# Case study: a nanobody on the surface of a bacterial quercetin 2,3-dioxygenase

The target was a bacterial quercetin 2,3-dioxygenase, an enzyme that uses oxygen to break open the flavonol quercetin. The binder was a nanobody. Residues are numbered sequentially along each chain as shown, not by an antibody scheme. Every structure and every outcome described here is a model's prediction; none was measured in a laboratory.

Target: MSKRYAKLGPGEGPNYDWENDHTFVKVSGQDTDGAYTLMEDNLKASFALGLHRHDTHAETFYFLEGAVDFYVDGDWHRCTPGTTMHVPPGVPHACRVADGAPARMLMIFQPSGFDGFLAELAKMTEADFADEAKMAELNARYDIVPMGPVPAHPEDRV

Starting design: QVQLVESGGGLVQAGGSLRLSCAASGRSFSSSSMGWFRQAPGKEREFVAVVNGSGDSTDYAHSVKGRFTISRDNAKNTVYLQMNSLKPEDTAVYYCAVGYFFGGLVKISYWGQGTQVTVSS

Predicted starting complex, target first:
Amino acid sequence: MSKRYAKLGPGEGPNYDWENDHTFVKVSGQDTDGAYTLMEDNLKASFALGLHRHDTHAETFYFLEGAVDFYVDGDWHRCTPGTTMHVPPGVPHACRVADGAPARMLMIFQPSGFDGFLAELAKMTEADFADEAKMAELNARYDIVPMGPVPAHPEDRV
Amino acid sequence: QVQLVESGGGLVQAGGSLRLSCAASGRSFSSSSMGWFRQAPGKEREFVAVVNGSGDSTDYAHSVKGRFTISRDNAKNTVYLQMNSLKPEDTAVYYCAVGYFFGGLVKISYWGQGTQVTVSS
């Protein structure tokens, strides 16, 4: 261990450019001795995250740029820069960028683990992603319980 | 080696219906999620629908829910998209895809070449 602190500037840190977002690990689970993971997420205009829950970890979101429509436990919220959304274990949630426009947020995962999930995803092959059983096993190991699509939003009704 | 070939696109009047097919070859996809994306001119490619390997779990973009139905026939290694009540806004190139579908963590293993759907008013 070369230093007793870590500093990462904009765009620095382990990062993974997915189809719908670009995730950056800013404070790893190793940095915090398992206490939490801090991530930055650059959400592309098509970003949506279907309904899911985590049974053993909490998530906290802090919104930096753009707007995100966030579903938590039956309610929709428009989250704009400066907003905090805390999701305790067991609480169903989903989200999508507002109005098809890019957004940016921080995420805190407590305890840590999600940076390991992303690292495993990054090592997987095209054949792996086509394998439902393997992906379901991965989700289970990282406390991801899918619950369905993004719920209907009042703005989607005509 | 793996190929996904879409068919069934074309020109249709608003309110009409089309059925898209995606024939997969090179391997069986009965244990894989398959889905549809679309891309309108000047827009990013967007998710439309997905069905799991067994065919018993589906998901849809909110813009098409209630109008489109995804299904699959594993004996034919084929996935379908039944598009009803079509609107001009549905005009796009529709792509078949195989991969991992979990919100923003979408990773596509294989893409088709696309089929054009044009909905006239």

In its modelled complex, the starting nanobody leaned on the target mainly through CDR3. Its Tyr100 lay against target Leu121, Phe129 and Met135, paired backbone to backbone with Phe129 and hydrogen-bonded to Asn139. Binder Phe102 touched Leu49, His52 and Ile144, while Leu105 met Trp18, Phe117, Leu118 and Leu121. Ser109 used its side chain to hydrogen-bond to the backbone of Glu126 and Ala130. From CDR1, the side chain of Ser33 reached Glu132, that of Ser32 reached the backbone of Ala130, and Ser31 paired with Glu132 through its backbone. In CDR2, the backbone of Gly53 also bonded to Glu132, and Asp59 rested on Pro149.

## 1. Phe102→Trp with Gly104→Pro

This variant changed two CDR3 residues, Phe102→Trp and Gly104→Pro. It is predicted to strengthen binding by a large margin, and it became the incumbent. Phe102 had touched Leu49, His52 and Ile144; Trp102 instead met Pro146, and its backbone hydrogen-bonded to Asn139. Gly104 had only grazed the target, whereas Pro104 sat against His52, Phe117 and Ile144. Proline's added nonpolar surface probably suited Phe117 and Ile144, but the two changes came together and their shares cannot be separated. Some contacts were given up, including Val106 with Glu19.

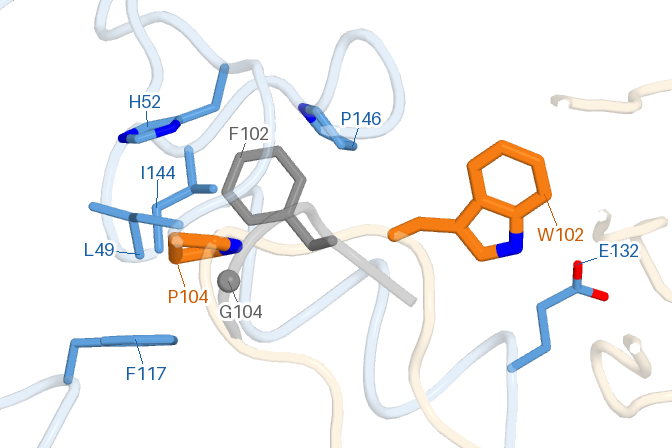
Close-up of Phe102→Trp and Gly104→Pro, old side chains gray and new ones orange, with target residues Leu49, His52, Phe117, Glu132, Ile144 and Pro146 in blue. Here and below, any dashes link polar atoms that lie close in one sampled model; some don't hold up in repeat predictions, and the text doesn't count them.

## 2. Leu105→Tyr

The next variant made one change in CDR3, Leu105→Tyr. Predicted affinity fell sharply, so the incumbent stayed. In the incumbent, Leu105 touched Leu121. Tyr105 reached more of the target: Trp18, Phe114, Phe117, Leu118 and Leu121. Meanwhile, the Trp102 backbone lost its hydrogen bond to Asn139, and Pro104 lost its contact with Phe117. The larger tyrosine may have gained its own contacts at its neighbors' expense, though the contacts alone do not account for so large a drop.

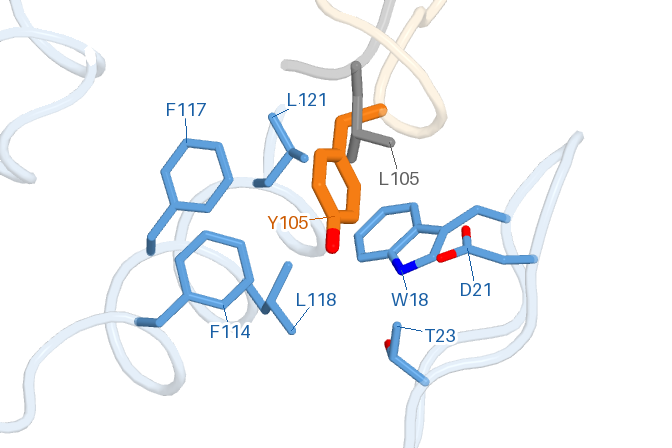
Close-up of Leu105→Tyr with target residues Trp18, Asp21, Thr23, Phe114, Phe117, Leu118 and Leu121.

## 3. Lys107→Trp with Ser109→Arg

Here two residues near the end of CDR3 changed, Lys107→Trp and Ser109→Arg. The variant badly underperformed the incumbent in silico and was dropped. Lys107 had lain along Phe129, and Ser109 had hydrogen-bonded through its side chain to the backbone of Glu126 and Ala130. The model could not place the variant reliably, so no new contacts can be read. Both replacements are much bulkier than serine, and crowding around position 109 is one possible reason. The pair does not show which change did the harm.

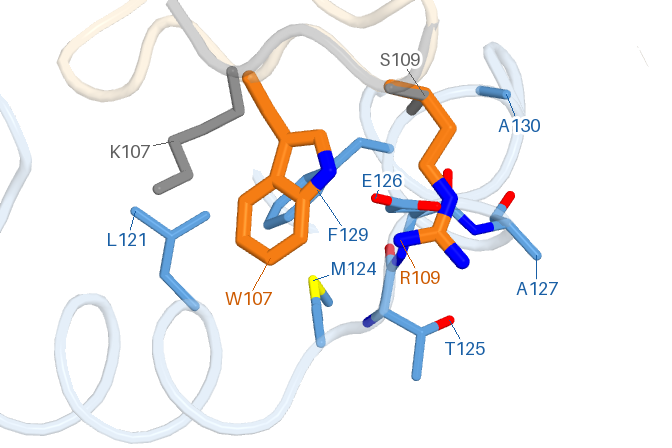
Close-up of Ser109→Arg and Lys107→Trp, laid onto the earlier design's pose, with target residues Leu121, Met124, Thr125, Glu126, Ala127, Phe129 and Ala130.

## 4. Ser31→Arg with Pro104→Ser

This variant joined a CDR1 change, Ser31→Arg, to a CDR3 change, Pro104→Ser. Computed binding went down by a wide margin, and the incumbent was kept. Ser31 had paired with Glu132 backbone to backbone, and Pro104 had rested on His52, Phe117 and Ile144. Neither new residue received a dependable position. Serine is smaller and more polar than proline, so it probably offered less to Phe117 and Ile144. The effect of Arg31 remains unknown.

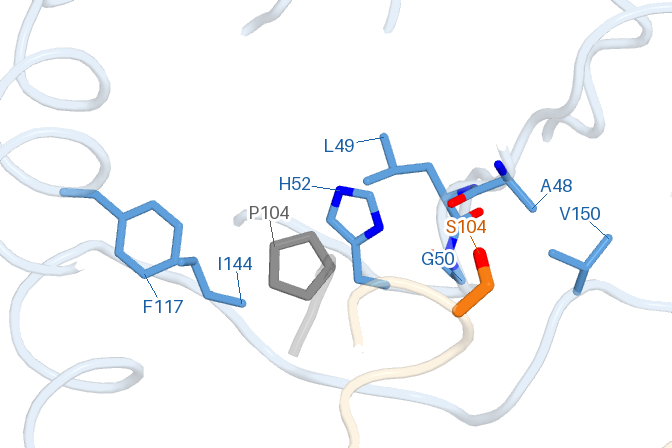
Close-up of Pro104→Ser, laid onto the earlier design's pose, with target residues Ala48, Leu49, Gly50, His52, Phe117, Ile144 and Val150.

## 5. Tyr100→Val with Pro104→Tyr

Two CDR3 positions changed together, Tyr100→Val and Pro104→Tyr. The variant is predicted to weaken binding greatly, so it was not carried forward. Tyr100 had touched Leu121, Phe129, Met135 and Asn139, with a hydrogen bond to Asn139 and a backbone pairing with Phe129. Valine has neither the aromatic ring nor the hydroxyl, which likely cost some of this. Again the modelled complex was too uncertain to show what replaced the old contacts, and the contribution of Tyr104 cannot be singled out.

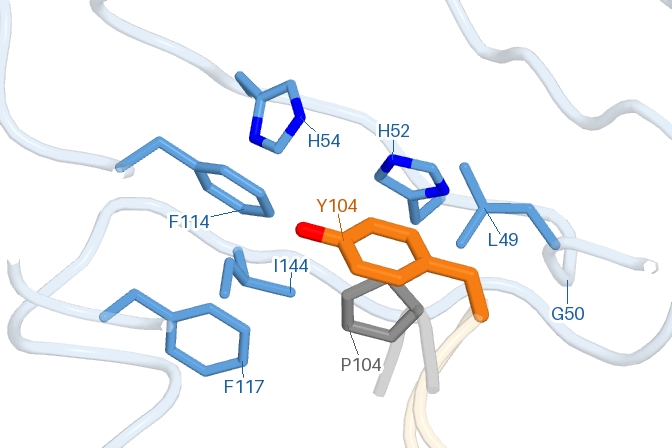
Close-up of Pro104→Tyr, laid onto the earlier design's pose, with target residues Leu49, Gly50, His52, His54, Phe114, Phe117 and Ile144.

## 6. Ser33→Ala

One CDR1 residue changed, Ser33→Ala. Predicted binding was much reduced, and the incumbent held its place. Ser33 had used its side chain to hydrogen-bond to Glu132. Alanine is nearly the same size but has no hydroxyl, so that bond could not form. Because nothing else changed, the loss belongs to this position. The missing partner for an acidic residue is the likely reason, although the variant's own pose was too unsure to inspect.

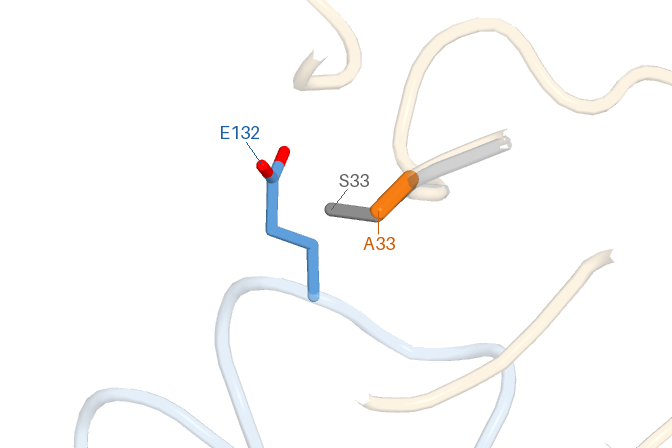
Close-up of Ser33→Ala, laid onto the earlier design's pose, with target residue Glu132.

## 7. Ser109→Asp

A single CDR3 change, Ser109→Asp, was made. The variant underperformed in silico, a plain loss rather than a drastic one, and the incumbent remained. Asp109 still hydrogen-bonded to the backbone of Glu126 and also touched Thr125, but the bond to the Ala130 backbone was gone. The nanobody shifted: Arg27 formed a salt bridge with Glu126, while the backbone bonds of Ser31 and Gly53 to Glu132 disappeared. A second negative charge beside Glu126 was probably unfavorable.

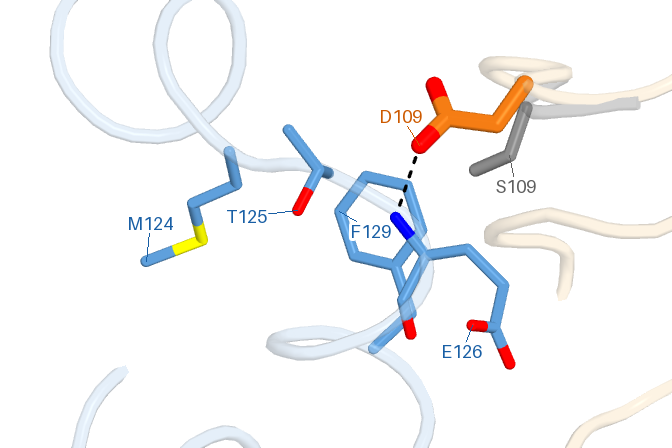
Close-up of Ser109→Asp, with the old binder laid onto the new pose and target residues Met124, Thr125, Glu126 and Phe129.

## 8. Val98→Tyr with Ser109→Tyr

This variant placed tyrosine at two CDR3 positions, Val98→Tyr and Ser109→Tyr. Predicted affinity dropped steeply, and neither change was kept. Val98 had sat against Ala130, and Ser109 had bonded to the backbone of Glu126 and Ala130. No trustworthy arrangement emerged for either tyrosine. Both are far larger than the residues they replaced, so a lack of room is a reasonable inference, but the blame cannot be divided between them.

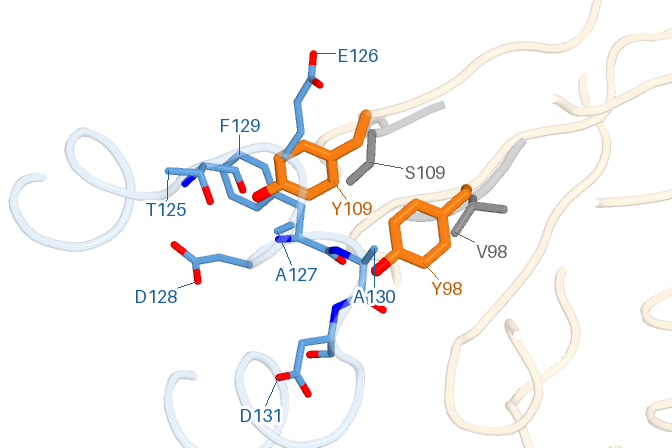
Close-up of Ser109→Tyr and Val98→Tyr, laid onto the earlier design's pose, with target residues Thr125, Glu126, Ala127, Asp128, Phe129, Ala130 and Asp131.

## 9. Ser32→Ala with Tyr100→Gln

Ser32→Ala in CDR1 was combined with Tyr100→Gln in CDR3. Computed binding was clearly lower, and the incumbent stood. Ala32 touched Ala130 but lost the side-chain hydrogen bond to its backbone. Gln100 kept only Met135 of all Tyr100's contacts. Ser33 gained a backbone bond to Glu132, while Trp102 lost its backbone bond to Asn139. Glutamine is polar but not aromatic, which may explain its poor grip here; the separate cost of Ala32 is unresolved.

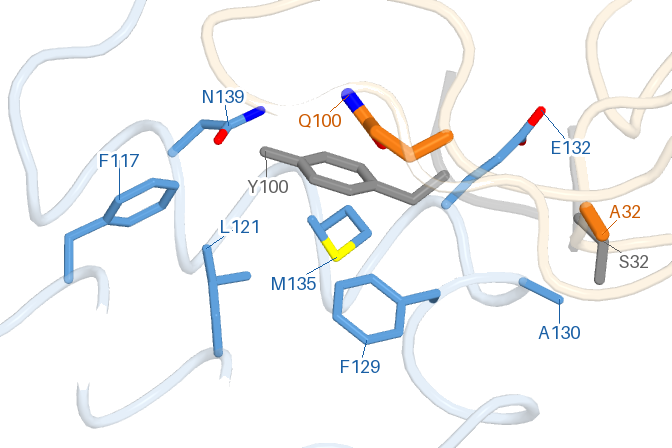
Close-up of Tyr100→Gln and Ser32→Ala with target residues Phe117, Leu121, Phe129, Ala130, Glu132, Met135 and Asn139.

## 10. Gly99→Glu

The single change was Gly99→Glu, in CDR3. It is predicted to weaken binding severely, leaving the incumbent in place. Gly99 had made only slight contact with Phe129 and Ala130. Glutamate brought both bulk and negative charge to these nonpolar neighbors, a probable mismatch. The model settled on no clear position for it, so this remains an inference from chemistry.

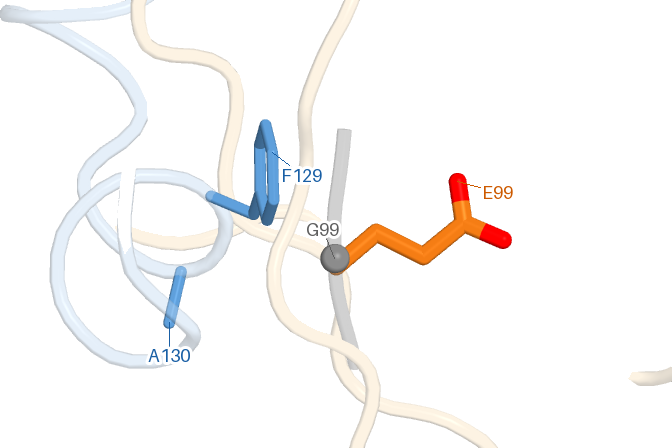
Close-up of Gly99→Glu, laid onto the earlier design's pose, with target residues Phe129 and Ala130.

## 11. Leu105→Ile

Position 105 changed again, this time Leu105→Ile. The variant outperformed the incumbent in silico by a large margin and replaced it. Ile105 kept Leu121 and added Trp18. Nearby, Val106 paired with Glu19 backbone to backbone and rested against it, as did Ile108. Ser109 lost its bond to the Ala130 backbone but kept the one to Glu126. Isoleucine stayed nonpolar and avoided tyrosine's larger size, which plausibly suited Trp18 and Leu121.

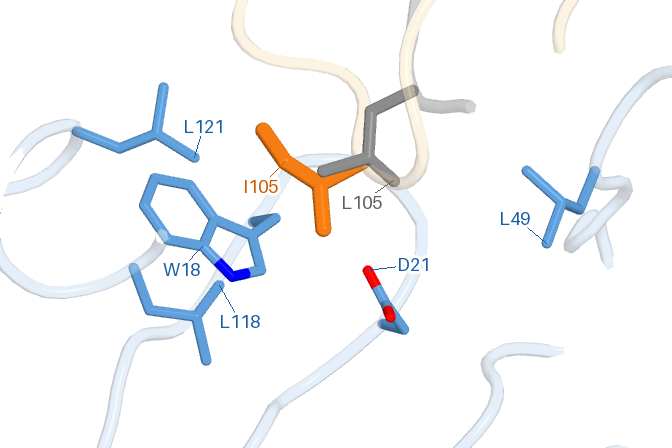
Close-up of Leu105→Ile with target residues Trp18, Asp21, Leu49, Leu118 and Leu121.

## 12. Ser32→Met with Lys107→Asn

This variant paired Ser32→Met in CDR1 with Lys107→Asn in CDR3. Predicted binding was far poorer, and the incumbent was retained. Ser32 had hydrogen-bonded to the Ala130 backbone, and Lys107 had lain against Trp18 and Phe129. Methionine cannot supply serine's hydroxyl, and its loss may have mattered. The new interface could not be resolved with confidence, nor could the two effects.

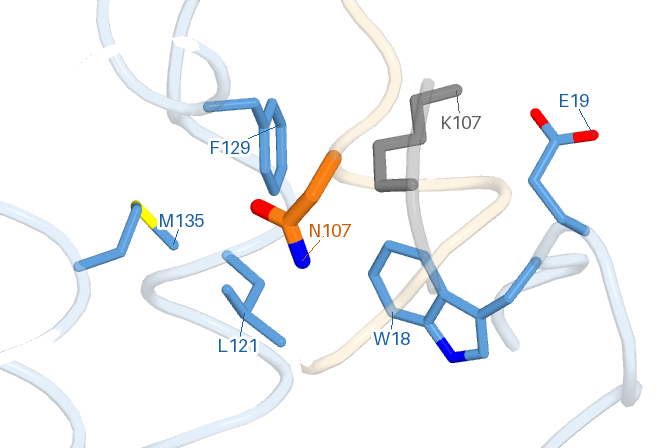
Close-up of Lys107→Asn, laid onto the earlier design's pose, with target residues Trp18, Glu19, Leu121, Phe129 and Met135.

## 13. Ser33→Gly with Tyr100→His

Ser33→Gly in CDR1 and Tyr100→His in CDR3 were made together. Predicted affinity fell heavily, so the incumbent continued. Gly33 merely grazed Glu132, having no side chain to replace serine's hydrogen bond. His100 retained Met135 but lost Phe129 and Asn139. Trp102's backbone bond to Asn139 and Val98's contact with Ala130 also vanished. Fewer polar links probably contributed, with either change a possible source.

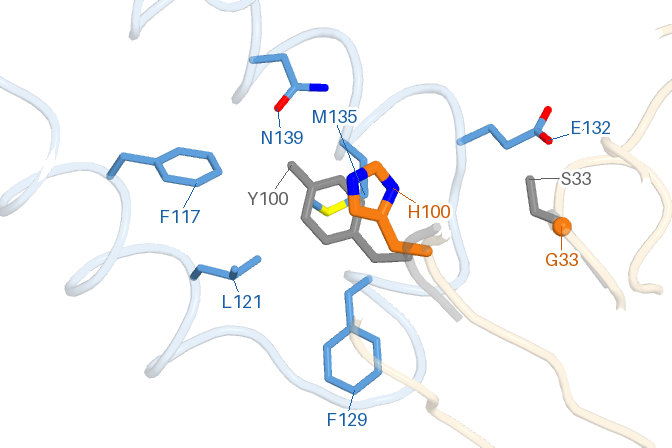
Close-up of Tyr100→His and Ser33→Gly with target residues Phe117, Leu121, Phe129, Glu132, Met135 and Asn139.

## 14. Gly53→Arg with Ser109→Asn

The two changes were Gly53→Arg in CDR2 and Ser109→Asn in CDR3. The variant fell far short of the incumbent in silico and was set aside. Gly53 had bonded to Glu132 through its backbone, and Ser109 to the Glu126 backbone through its side chain. Neither replacement could be located reliably. Asparagine is polar like serine but larger, so size may have counted against it; Arg53 could equally be responsible.

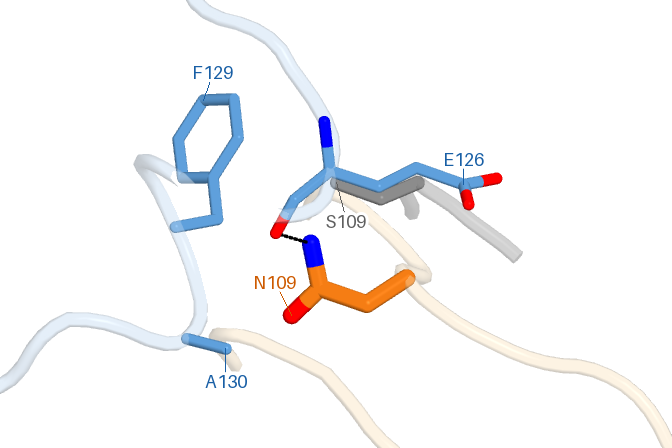
Close-up of Ser109→Asn with target residues Glu126, Phe129 and Ala130.

## 15. Ser32→His

One CDR1 residue changed, Ser32→His. Computed binding went down markedly, and the incumbent survived. His32 still hydrogen-bonded to the Ala130 backbone and also touched Ala130. The losses lay elsewhere: Ser31's backbone pairing with Glu132, His62's contact with Asp156 and Val98's with Ala130. Histidine's greater bulk may have disturbed these neighbors, since the local bond itself was preserved.

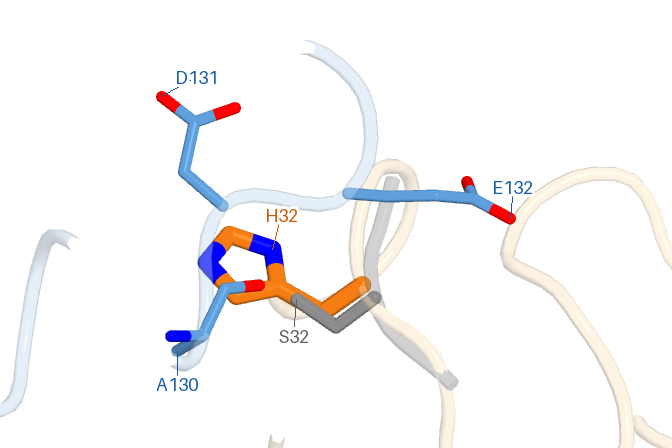
Close-up of Ser32→His with target residues Ala130, Asp131 and Glu132.

## 16. Ser33→His with Asp59→Trp

This variant combined Ser33→His in CDR1 with Asp59→Trp in CDR2. It is predicted to bind much more weakly, and the incumbent was unchanged. His33 held no lasting contact with the target, so the bond to Glu132 was lost. Trp59 left Pro149 for Met147 and Gly148, and the whole nanobody sat differently. Tryptophan's size may have favored the new placement, but the pair leaves the cause open.

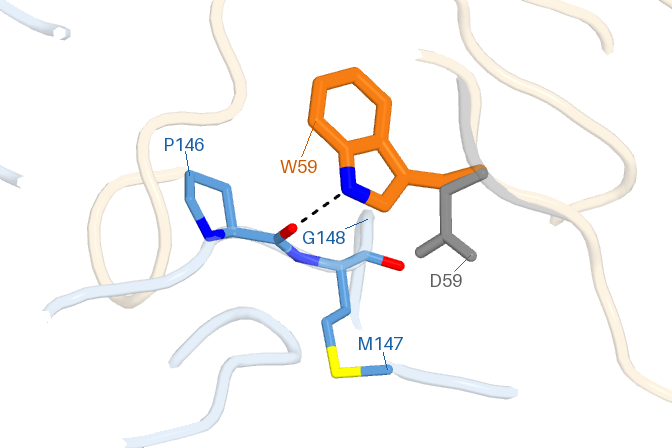
Close-up of Asp59→Trp, with the old binder laid onto the new pose and target residues Pro146, Met147 and Gly148.

## The best design and what this target wants

The best design overall carried Phe102→Trp, Gly104→Pro and Leu105→Ile, and its predicted binding was far stronger than the starting design's.

Final design: QVQLVESGGGLVQAGGSLRLSCAASGRSFSSSSMGWFRQAPGKEREFVAVVNGSGDSTDYAHSVKGRFTISRDNAKNTVYLQMNSLKPEDTAVYYCAVGYFWGPIVKISYWGQGTQVTVSS

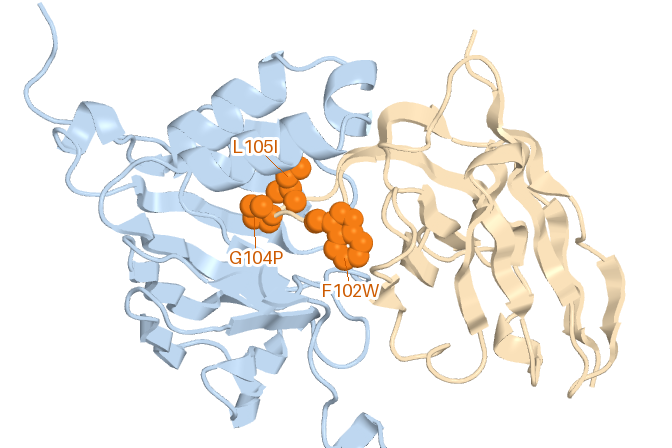
The whole final complex, target pale blue and binder pale orange, with the side chains that differ from the start shown as orange spheres.

The predictions favored a CDR3 that presents nonpolar side chains to the target. At position 105, a medium-sized aliphatic residue was preferred: isoleucine over leucine, and both over tyrosine. Trp102 and Pro104 did well as a pair, but their separate worth was never tested.

Tyr100 appeared to need both its ring and its hydroxyl, for Phe129, Met135 and Asn139. Valine, glutamine and histidine all accompanied losses, though always beside another change.

Small polar residues were favored around the target's acidic and backbone groups. Ser33 should keep its hydroxyl for Glu132, as alanine alone showed. Ser32 is best left as serine, since histidine alone was costly. Ser109 suits the Glu126 backbone; aspartate alone weakened predicted binding, and the larger residues tried there also coincided with losses.

The predictions advise against a bulky acidic residue at Gly99. They also counsel caution with large replacements at Val98, Gly53 and Asp59, and with any change at Ser31 or Lys107, although those cases were tested only in combination.